# Side-chain swaps in a minibinder for glutathione S-transferase theta-3

The site on glutathione S-transferase theta-3 from Aspidochirotida poses a problem of mixed chemistry. Leucine, valine, methionine and proline form nonpolar patches, with lysine, arginine and acidic side chains close beside them. A binder has to cover the patches while leaving the nearby charges either water or a partner.

Target sequence: MGLKVFFDVLSQPSRAVLIFCQANGLKFTPCPVALRKGENKKPEYTKISPFNRVPAIQDGDFTMVESPAIMEYLASKYKCAPHWYPSDVEKRAKVNEFISWYHLELRYPVSGYSYNKVMVPLVTGKPVEEKVLAAQLEKNLKAFSSIEKYFIKDKNFIAGDALSAADLIGVCEIMQFATFDLDFAKDHPKLRDWIQRVRNETNPYFDEAHKIVYMVGKVKDPSKL

The starting design, a 63-residue minibinder with three helices: MKQLAAQSLFFMEDPTEESLKELFKHLSPEQYKEAMEWVREVLKEIREVDRRIVKGYGGELND

A model of the two together, with the target as the first chain:
């Protein structure tokens, strides 16, 4: 029995796990789970992912969820290049610090802005006031500044000179902003450069996984994001 | 409106024909038609991306 990776390319953490597996040359079976068709709620999937979310993996009899934990497991189990999840105490601490920070400080505010910008007008028939949207966007822009000034600072990547799982999960989250009609990195040139570094180091898998993001966001040239 | 409809696909955990119709209930018939046409194009492309990835690892993804 081999490694199965359950994903939906619309899911930011799914894109991170998928890109991670491909960039590391892992042997695996890609298993699309169409959230839009309720495939995540079928009994056969719930046995693997009891919370009905993507991503998830099945490695023989072993199953697990949560993208950061999945990448840590895979990096260790399959002896991926050491930079992905470093053994050096300080570098590993910086990876774990970002992963702990990202859920509430990046992922959650992205969801809040996106809900008001996209879902509320569809549900209510009325756009959210621009003042409210701007206030929610400001929370995301503050998170971008924290990434530039604290997490990246003078480094190329979160843990130092080499790409880690923290960089991949963070960039895949931010890429959701590319679906909107705004220059999300206008005032964050170091963030823009960091995104391009992660993209360049993981291509062609990065762009393949983000094709729908580019289509919906009308992105003609991803190198200019 | 059609742009918002396509963007919503990224945030819907359990879209069905019924849930999409309910979500889009405030759209005029013209807006609904345009939104669903674009959504269908995006869904088709998602399937093609999935098929390409699966094929690259020796599998097949059925329609």
């Amino acid at each position: 029995m081999g490694l199965k990776v359950f994903f939906d390319v619309l899911s930011q953490p799914s894109r991170a796990v998928l890109i991670f597996c491909q960039a590391n040359g892992l042997k695996f079976t890609p298993c699309p789970v169409a959230l839009r068709k309720g495939e995540n709620k079928k009994p056969e999937y719930t046995k693997i992912s009891p919370f009905n979310r993507v991503p998830a993996i099945q490695d023989g009899d072993f199953t697990m969820v949560e993208s950061p934990a999945i990448m840590e497991y895979l990096a260790s189990k399959y002896k991926c290049a050491p930079h992905w999840y470093p053994s050096d105490v300080e570098k590993r601490a910086k990876v774990n610090e970002f992963i702990s920070w990202y859920h509430l400080e990046l992922r959650y505010p992205v969801s809040g802005y996106s809900y008001n910008k996209v879902m509320v007008p569809l549900v209510t028939g009325k756009p959210v006031e621009e003042k409210v949207l701007a206030a929610q966007l400001e929370k995301n822009l503050k998170a971008f500044s924290s990434i530039e000034k604290y997490f990246i600072k003078d480094k190329n990547f979160i843990a130092g000179d080499a790409l880690s799982a923290a960089d991949l999960i963070g960039v895949c989250e931010i890429m959701q902003f590319a679906t909107f009609d705004l220059d999300f990195a206008k005032d964050h040139p170091k963030l823009r450069d960091w995104i391009q570094r992660v993209r360049n180091e993981t291509n062609p898998y990065f762009d393949e996984a983000h094709k729908i993001v580019y289509m919906v966001g009308k992105v003609k040239d991803p190198s200019k994001l | 409106m059609k742009q918002l409809a396509a963007q919503s696909l990224f945030f819907m955990e359990d879209p069905t024909e019924e849930s999409l119709k309910e979500l889009f209930k405030h759209l005029s018939p013209e807006q609904y038609k345009e939104a669903m046409e674009w959504v269908r194009e995006v869904l088709k492309e998602i399937r093609e991306v999935d098929r390409r990835i699966v094929k690259g690892y020796g599998g097949e993804l059925n329609d």

All structures, contacts and outcomes here are computed predictions, and none comes from an experiment.

## Round 1: Leu27Phe

Swapping Leu27Phe, in the binder's loop after helix 2, is predicted to stabilize the complex. The leucine has no lasting contact with the target, whereas the phenylalanine rests against target Leu122. The larger ring probably covers nonpolar surface that leucine cannot reach. Although binder Leu4 loses target Val118 and binder Phe10 loses target Gln176, the swap becomes part of the best design so far.

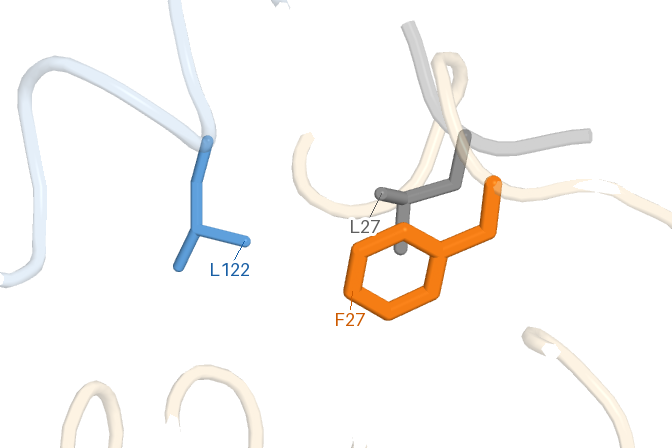
Leu27Phe beside target Leu122, with the old side chain in gray, the new one in orange and the target in blue. Here and below, any dashes link polar atoms that lie close in one sampled model; the discussion ignores those that don't recur across predictions.

## Round 2: Tyr57Leu

With Tyr57Leu in binder helix 3, computed binding goes down. Tyrosine spans target Gln22, Phe28 and Pro30, while leucine keeps Phe28 and Pro30 but loses Gln22. A flat aromatic ring often fits well against proline and phenylalanine, so both shape and reach may matter. A new contact between binder Val54 and target Pro30 does not make up the difference, and Tyr57 stays.

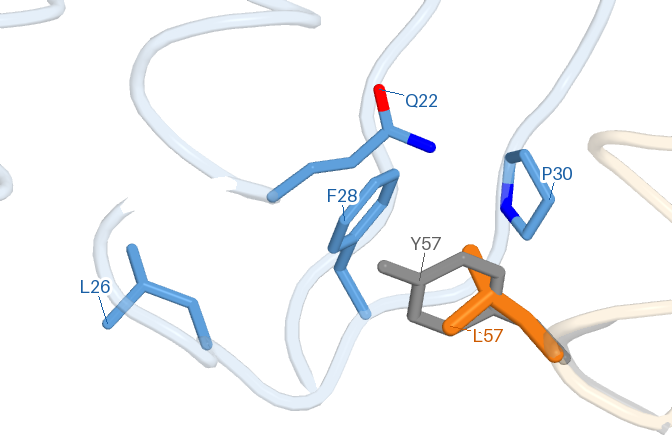
Tyr57Leu with target Gln22, Leu26, Phe28 and Pro30.

## Round 3: Val49Asn and Arg52Gln

Together, Val49Asn and Arg52Gln in binder helix 3 leave computed binding about level. Valine sits against target Lys211 and Ile212, but asparagine only grazes these, along with Val9 and Glu208. Glutamine removes a positive charge near target Lys211 and finds no steady partner. Less repulsion may offset looser packing, or neither swap may matter much. Neither is kept.

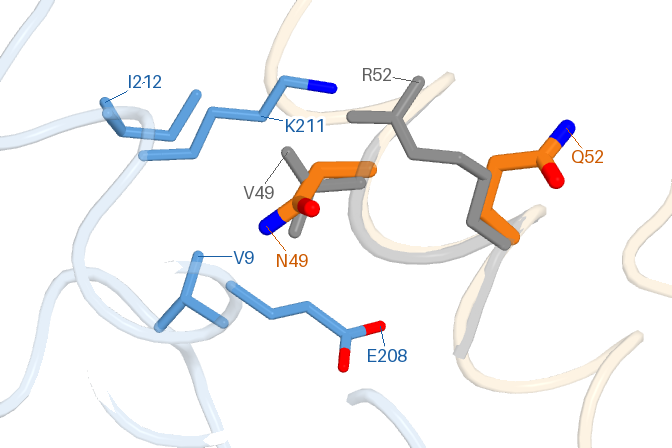
Val49Asn and Arg52Gln with target Val9, Glu208, Lys211 and Ile212.

## Round 4: Leu23Pro

Leu23Pro, in binder helix 2, is predicted to destabilize the complex. Leucine nestles against target Met119 and Leu122, while proline merely brushes Leu122. Proline also lacks the backbone amide hydrogen that helices use for hydrogen bonding, so the cost may combine lost packing with a disturbed helix. Leu23 remains.

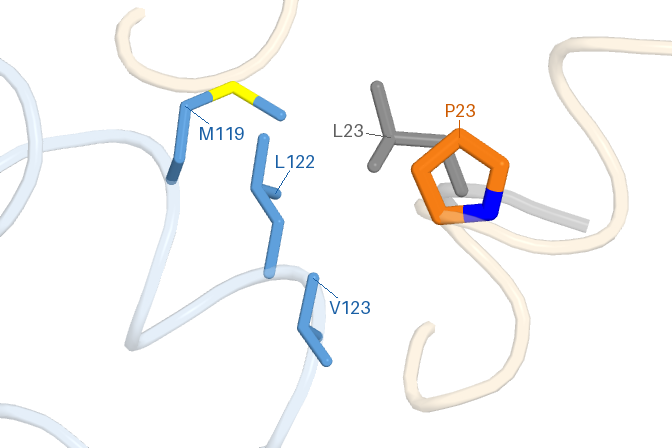
Leu23Pro with target Met119, Leu122 and Val123.

## Round 5: Ala6Val

Computed binding hardly moves with Ala6Val in binder helix 1. Both side chains touch target Val216, so the added methyl groups bring no new partner. Elsewhere, binder Asp14 gains a backbone hydrogen bond with target Leu35 and contact with Gly38, and binder Trp38 shifts from target Met215 to Lys218. These rearrangements give no clear benefit, and Ala6 stays.

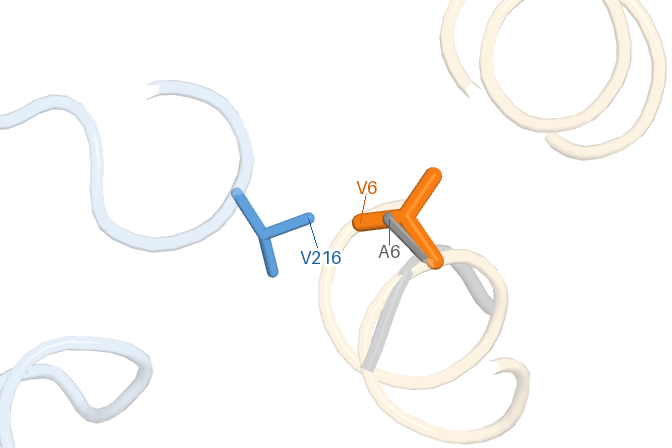
Ala6Val beside target Val216.

## Round 6: Ile46Ser

Computed binding goes up with Ile46Ser in binder helix 3. Isoleucine contacts target Leu10, Arg36 and Ile212, and the small, polar serine retains only Ile212. Binder Leu4 regains target Val118 and binder Pro15 meets target Leu35. Against that, binder Arg47 approaches the like-charged target Arg36, and binder Phe11 and Tyr57 lose target Tyr115 and Gln22, respectively.

The contacts do not readily explain the gain. One possibility is that the branched isoleucine crowds this spot and serine lets the binder settle differently. Ser46 joins Phe27 in the best design so far.

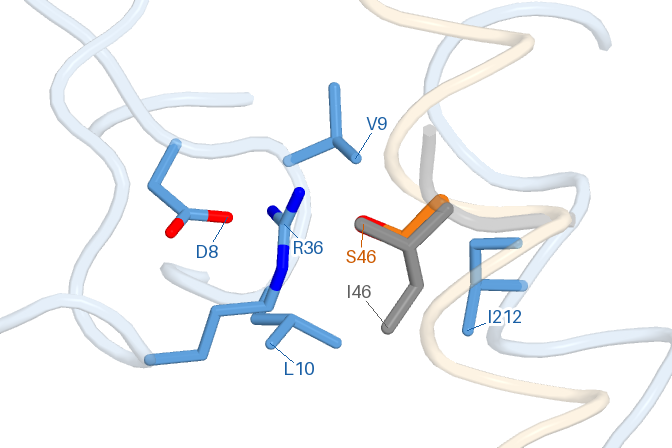
Ile46Ser with target Asp8, Val9, Leu10, Arg36 and Ile212.

## Round 7: Val49Ala

Val49Ala, in binder helix 3, is predicted to leave the complex about as stable as before. Valine now lies against target Val9 and Lys211, and alanine keeps only Val9. Binder Val42 takes up target Ile212 as Ser46 lets go of it. Read alongside round 3, this suggests that the valine's packing contributes little. The swap is not carried forward.

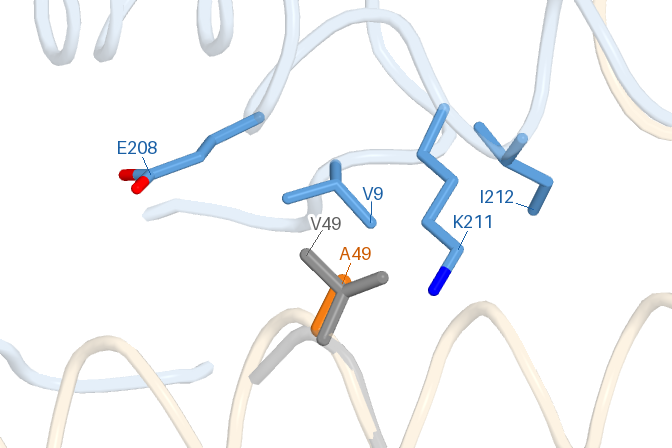
Val49Ala with target Val9, Glu208, Lys211 and Ile212.

## Round 8: Val49Leu and Leu61Val

Pairing Val49Leu in binder helix 3 with Leu61Val in the tail sends computed binding down. Leu49 keeps target Val9 and exchanges Lys211 for Glu208. At position 61, leucine lies against target Pro32, which the shorter valine scarcely reaches.

Since position 49 tolerates other changes, the weakened Pro32 contact is a plausible cause, but leucine could also be too bulky at 49. The round cannot separate the two, and both are dropped.

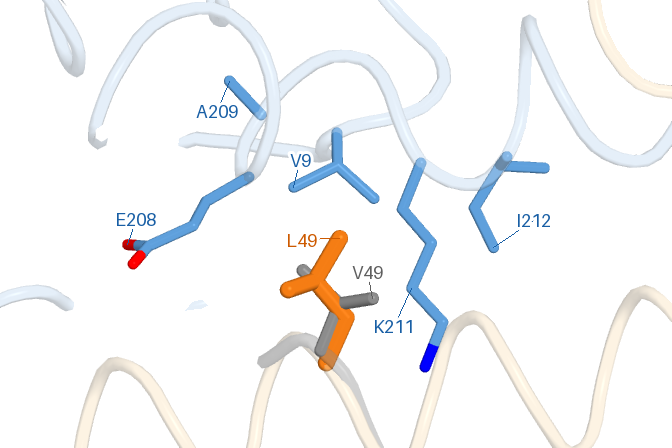
Val49Leu with target Val9, Glu208, Ala209, Lys211 and Ile212.

## Round 9: Ser8Ile and Glu45Trp

Ser8Ile in binder helix 1, made with Glu45Trp in helix 3, is predicted to destabilize the complex severely. Isoleucine turns serine's glancing contact with target Val118, Met119 and Leu122 into full packing. Glutamate forms a salt bridge with target Lys211 and lies along Ile212 and Met215, whereas tryptophan holds only Met215.

Replacing a complementary charge with a bulky ring may be costly, and isoleucine may crowd a patch that other binder residues already cover. Neither swap is tested alone, and neither is kept.

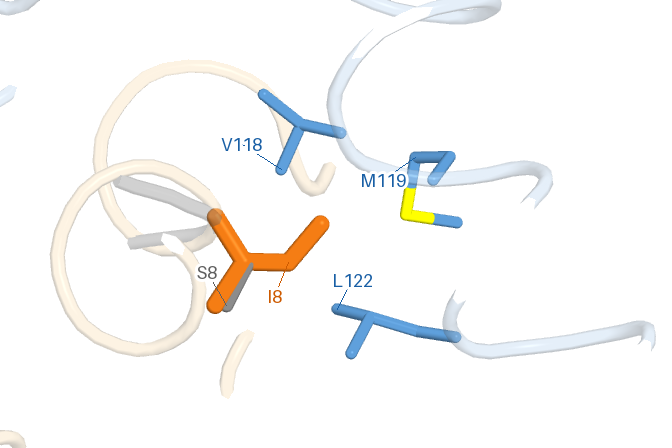
Ser8Ile with target Val118, Met119 and Leu122.

## Round 10: Phe10Ile

Phe10Ile, in binder helix 1, makes little difference to computed binding. The ring touches target Leu10, Thr179, Ile212, Val213 and Val216, and isoleucine gives up Leu10 and Val213. Meanwhile, binder Asp50 gains a hydrogen bond to the backbone of target Val9, and binder Arg52 forms a salt bridge with target Glu208. These may compensate, or a smaller nonpolar group may be enough. The best design so far keeps Phe10.

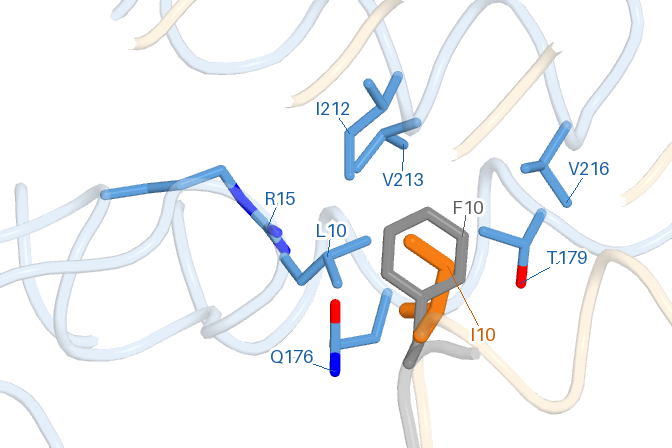
Phe10Ile among target residues including Leu10, Thr179, Ile212, Val213 and Val216.

## Round 11: Gln7Ile and Asp14Ser

The combination of Gln7Ile in binder helix 1 and Asp14Ser in the following loop is predicted to stabilize the complex. Isoleucine preserves glutamine's contacts with target Val118 and Phe180, and replaces a hydrogen bond to the backbone of Thr179 with packing against that residue. A nonpolar side chain plausibly suits these largely nonpolar neighbours.

Serine gives up aspartate's salt bridge with target Lys41 and hydrogen bonds to Asn40. Binder Glu13 takes over the salt bridge and adds a backbone hydrogen bond to target Asn40, so the lysine still has a partner. Either swap, or both, could account for the gain, and both enter the best design so far.

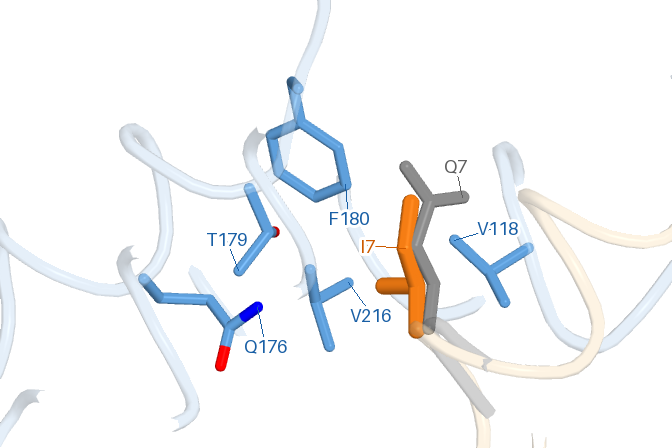
Gln7Ile with target Val118, Gln176, Thr179, Phe180 and Val216.

## Round 12: Trp38Leu

Computed binding holds steady after Trp38Leu in binder helix 3. Tryptophan leans on target Met215, while leucine has no persistent target contact. The ring's contribution appears dispensable, perhaps because binder Val42 and Glu45 also cover that methionine. With nothing gained, Trp38 stays.

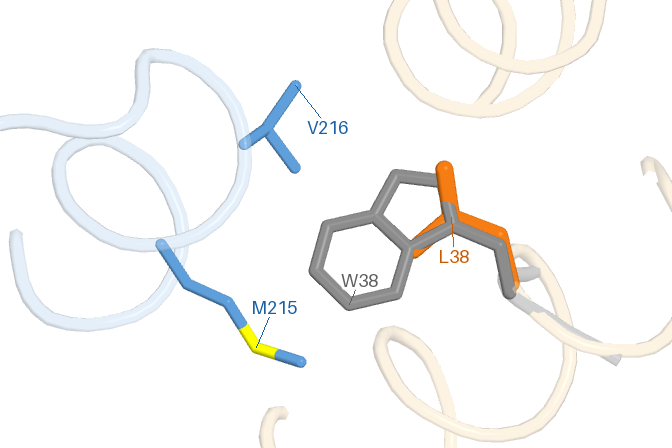
Trp38Leu with target Met215 and Val216.

## Round 13: Leu23Met

Leu23Met, in binder helix 2, is predicted neither to stabilize nor to destabilize the complex appreciably. Methionine covers target Met119 and Leu122 just as leucine does. Set against the proline in round 4, this suggests that the position needs a helix-compatible nonpolar side chain with enough reach, while its exact shape matters less. Leu23 is retained.

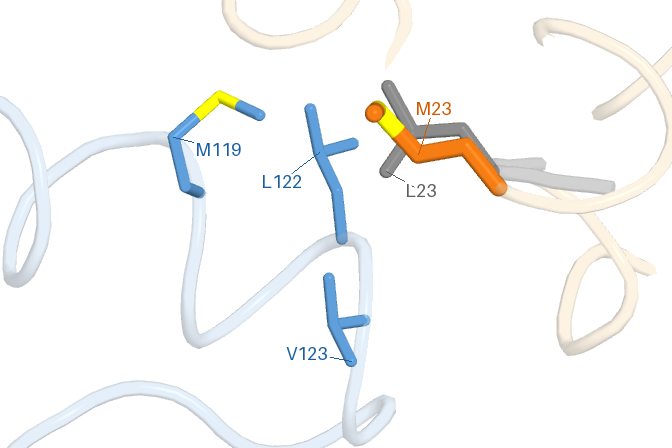
Leu23Met with target Met119, Leu122 and Val123.

## Round 14: Arg47Tyr

With Arg47Tyr in binder helix 3, computed binding is essentially unchanged. Arginine places a positive charge near target Arg36, whereas the neutral tyrosine lies against it. Binder Asp63 also gains a salt bridge with target Lys37. Both changes look favorable, so the contacts leave the flat result unexplained. The swap is set aside.

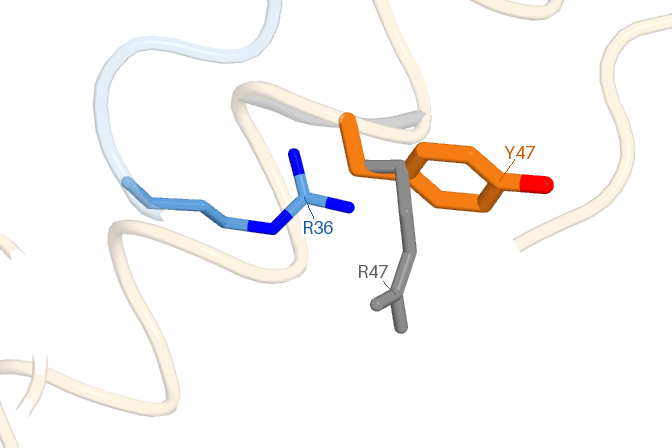
Arg47Tyr beside target Arg36.

## Round 15: Thr16Glu

Thr16Glu, in the binder's loop after helix 1, leaves predicted stability much the same. Glutamate keeps threonine's contact with target Lys37, adds Gly38 and forms a salt bridge with Lys41. Binder Glu13 loses its own bridge to that lysine, so the swap probably just exchanges one acidic partner for another. Thr16 stays.

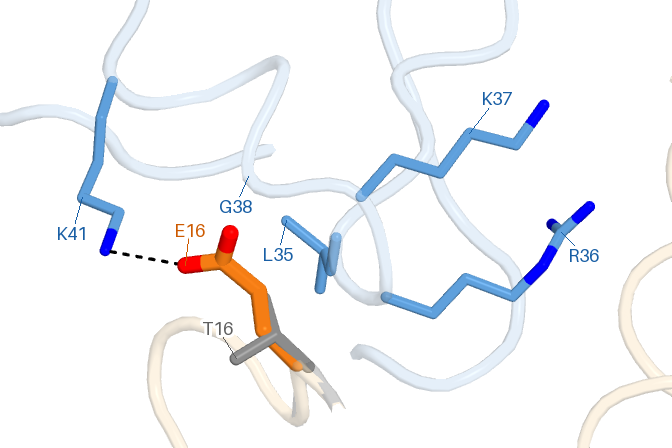
Thr16Glu with target Leu35, Arg36, Lys37, Gly38 and Lys41.

## The final design and what the predictions favor

The best design overall comes from round 11 and carries Gln7Ile, Asp14Ser, Leu27Phe and Ile46Ser. Its computed binding is far better than that of the starting design, and its interface is predicted with confidence.

Final sequence: MKQLAAISLFFMESPTEESLKELFKHFSPEQYKEAMEWVREVLKESREVDRRIVKGYGGELND

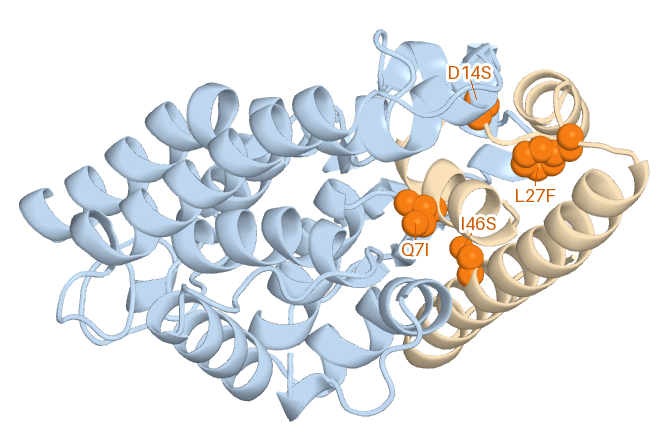
The whole final complex, with the target in pale blue, the binder in pale orange and the side chains that differ from the start as orange spheres.

The predictions favor nonpolar cover over target Met119 and Leu122, supplied by leucine or methionine at binder position 23 and phenylalanine at 27. In helix 1, they accept phenylalanine or isoleucine at 10, facing target Ile212 and Val216. They favor isoleucine at 7 and serine at 14 as a pair, with the isoleucine against target Val118 and Phe180 and the serine hydrogen bonded to Asn40. One acidic loop residue appears sufficient for target Lys41.

In helix 3, the predictions prefer a small serine to isoleucine at 46, and tyrosine to leucine at 57, against target Phe28 and Pro30. Binder positions 6, 38 and 47 tolerate the swaps tried, and 49 tolerates alanine.

They argue against proline at 23, against Val49Leu combined with Leu61Val, and most strongly against Ser8Ile combined with Glu45Trp. The cautious choice is therefore to keep serine at 8, glutamate at 45 near target Lys211, and leucine at 61 against target Pro32.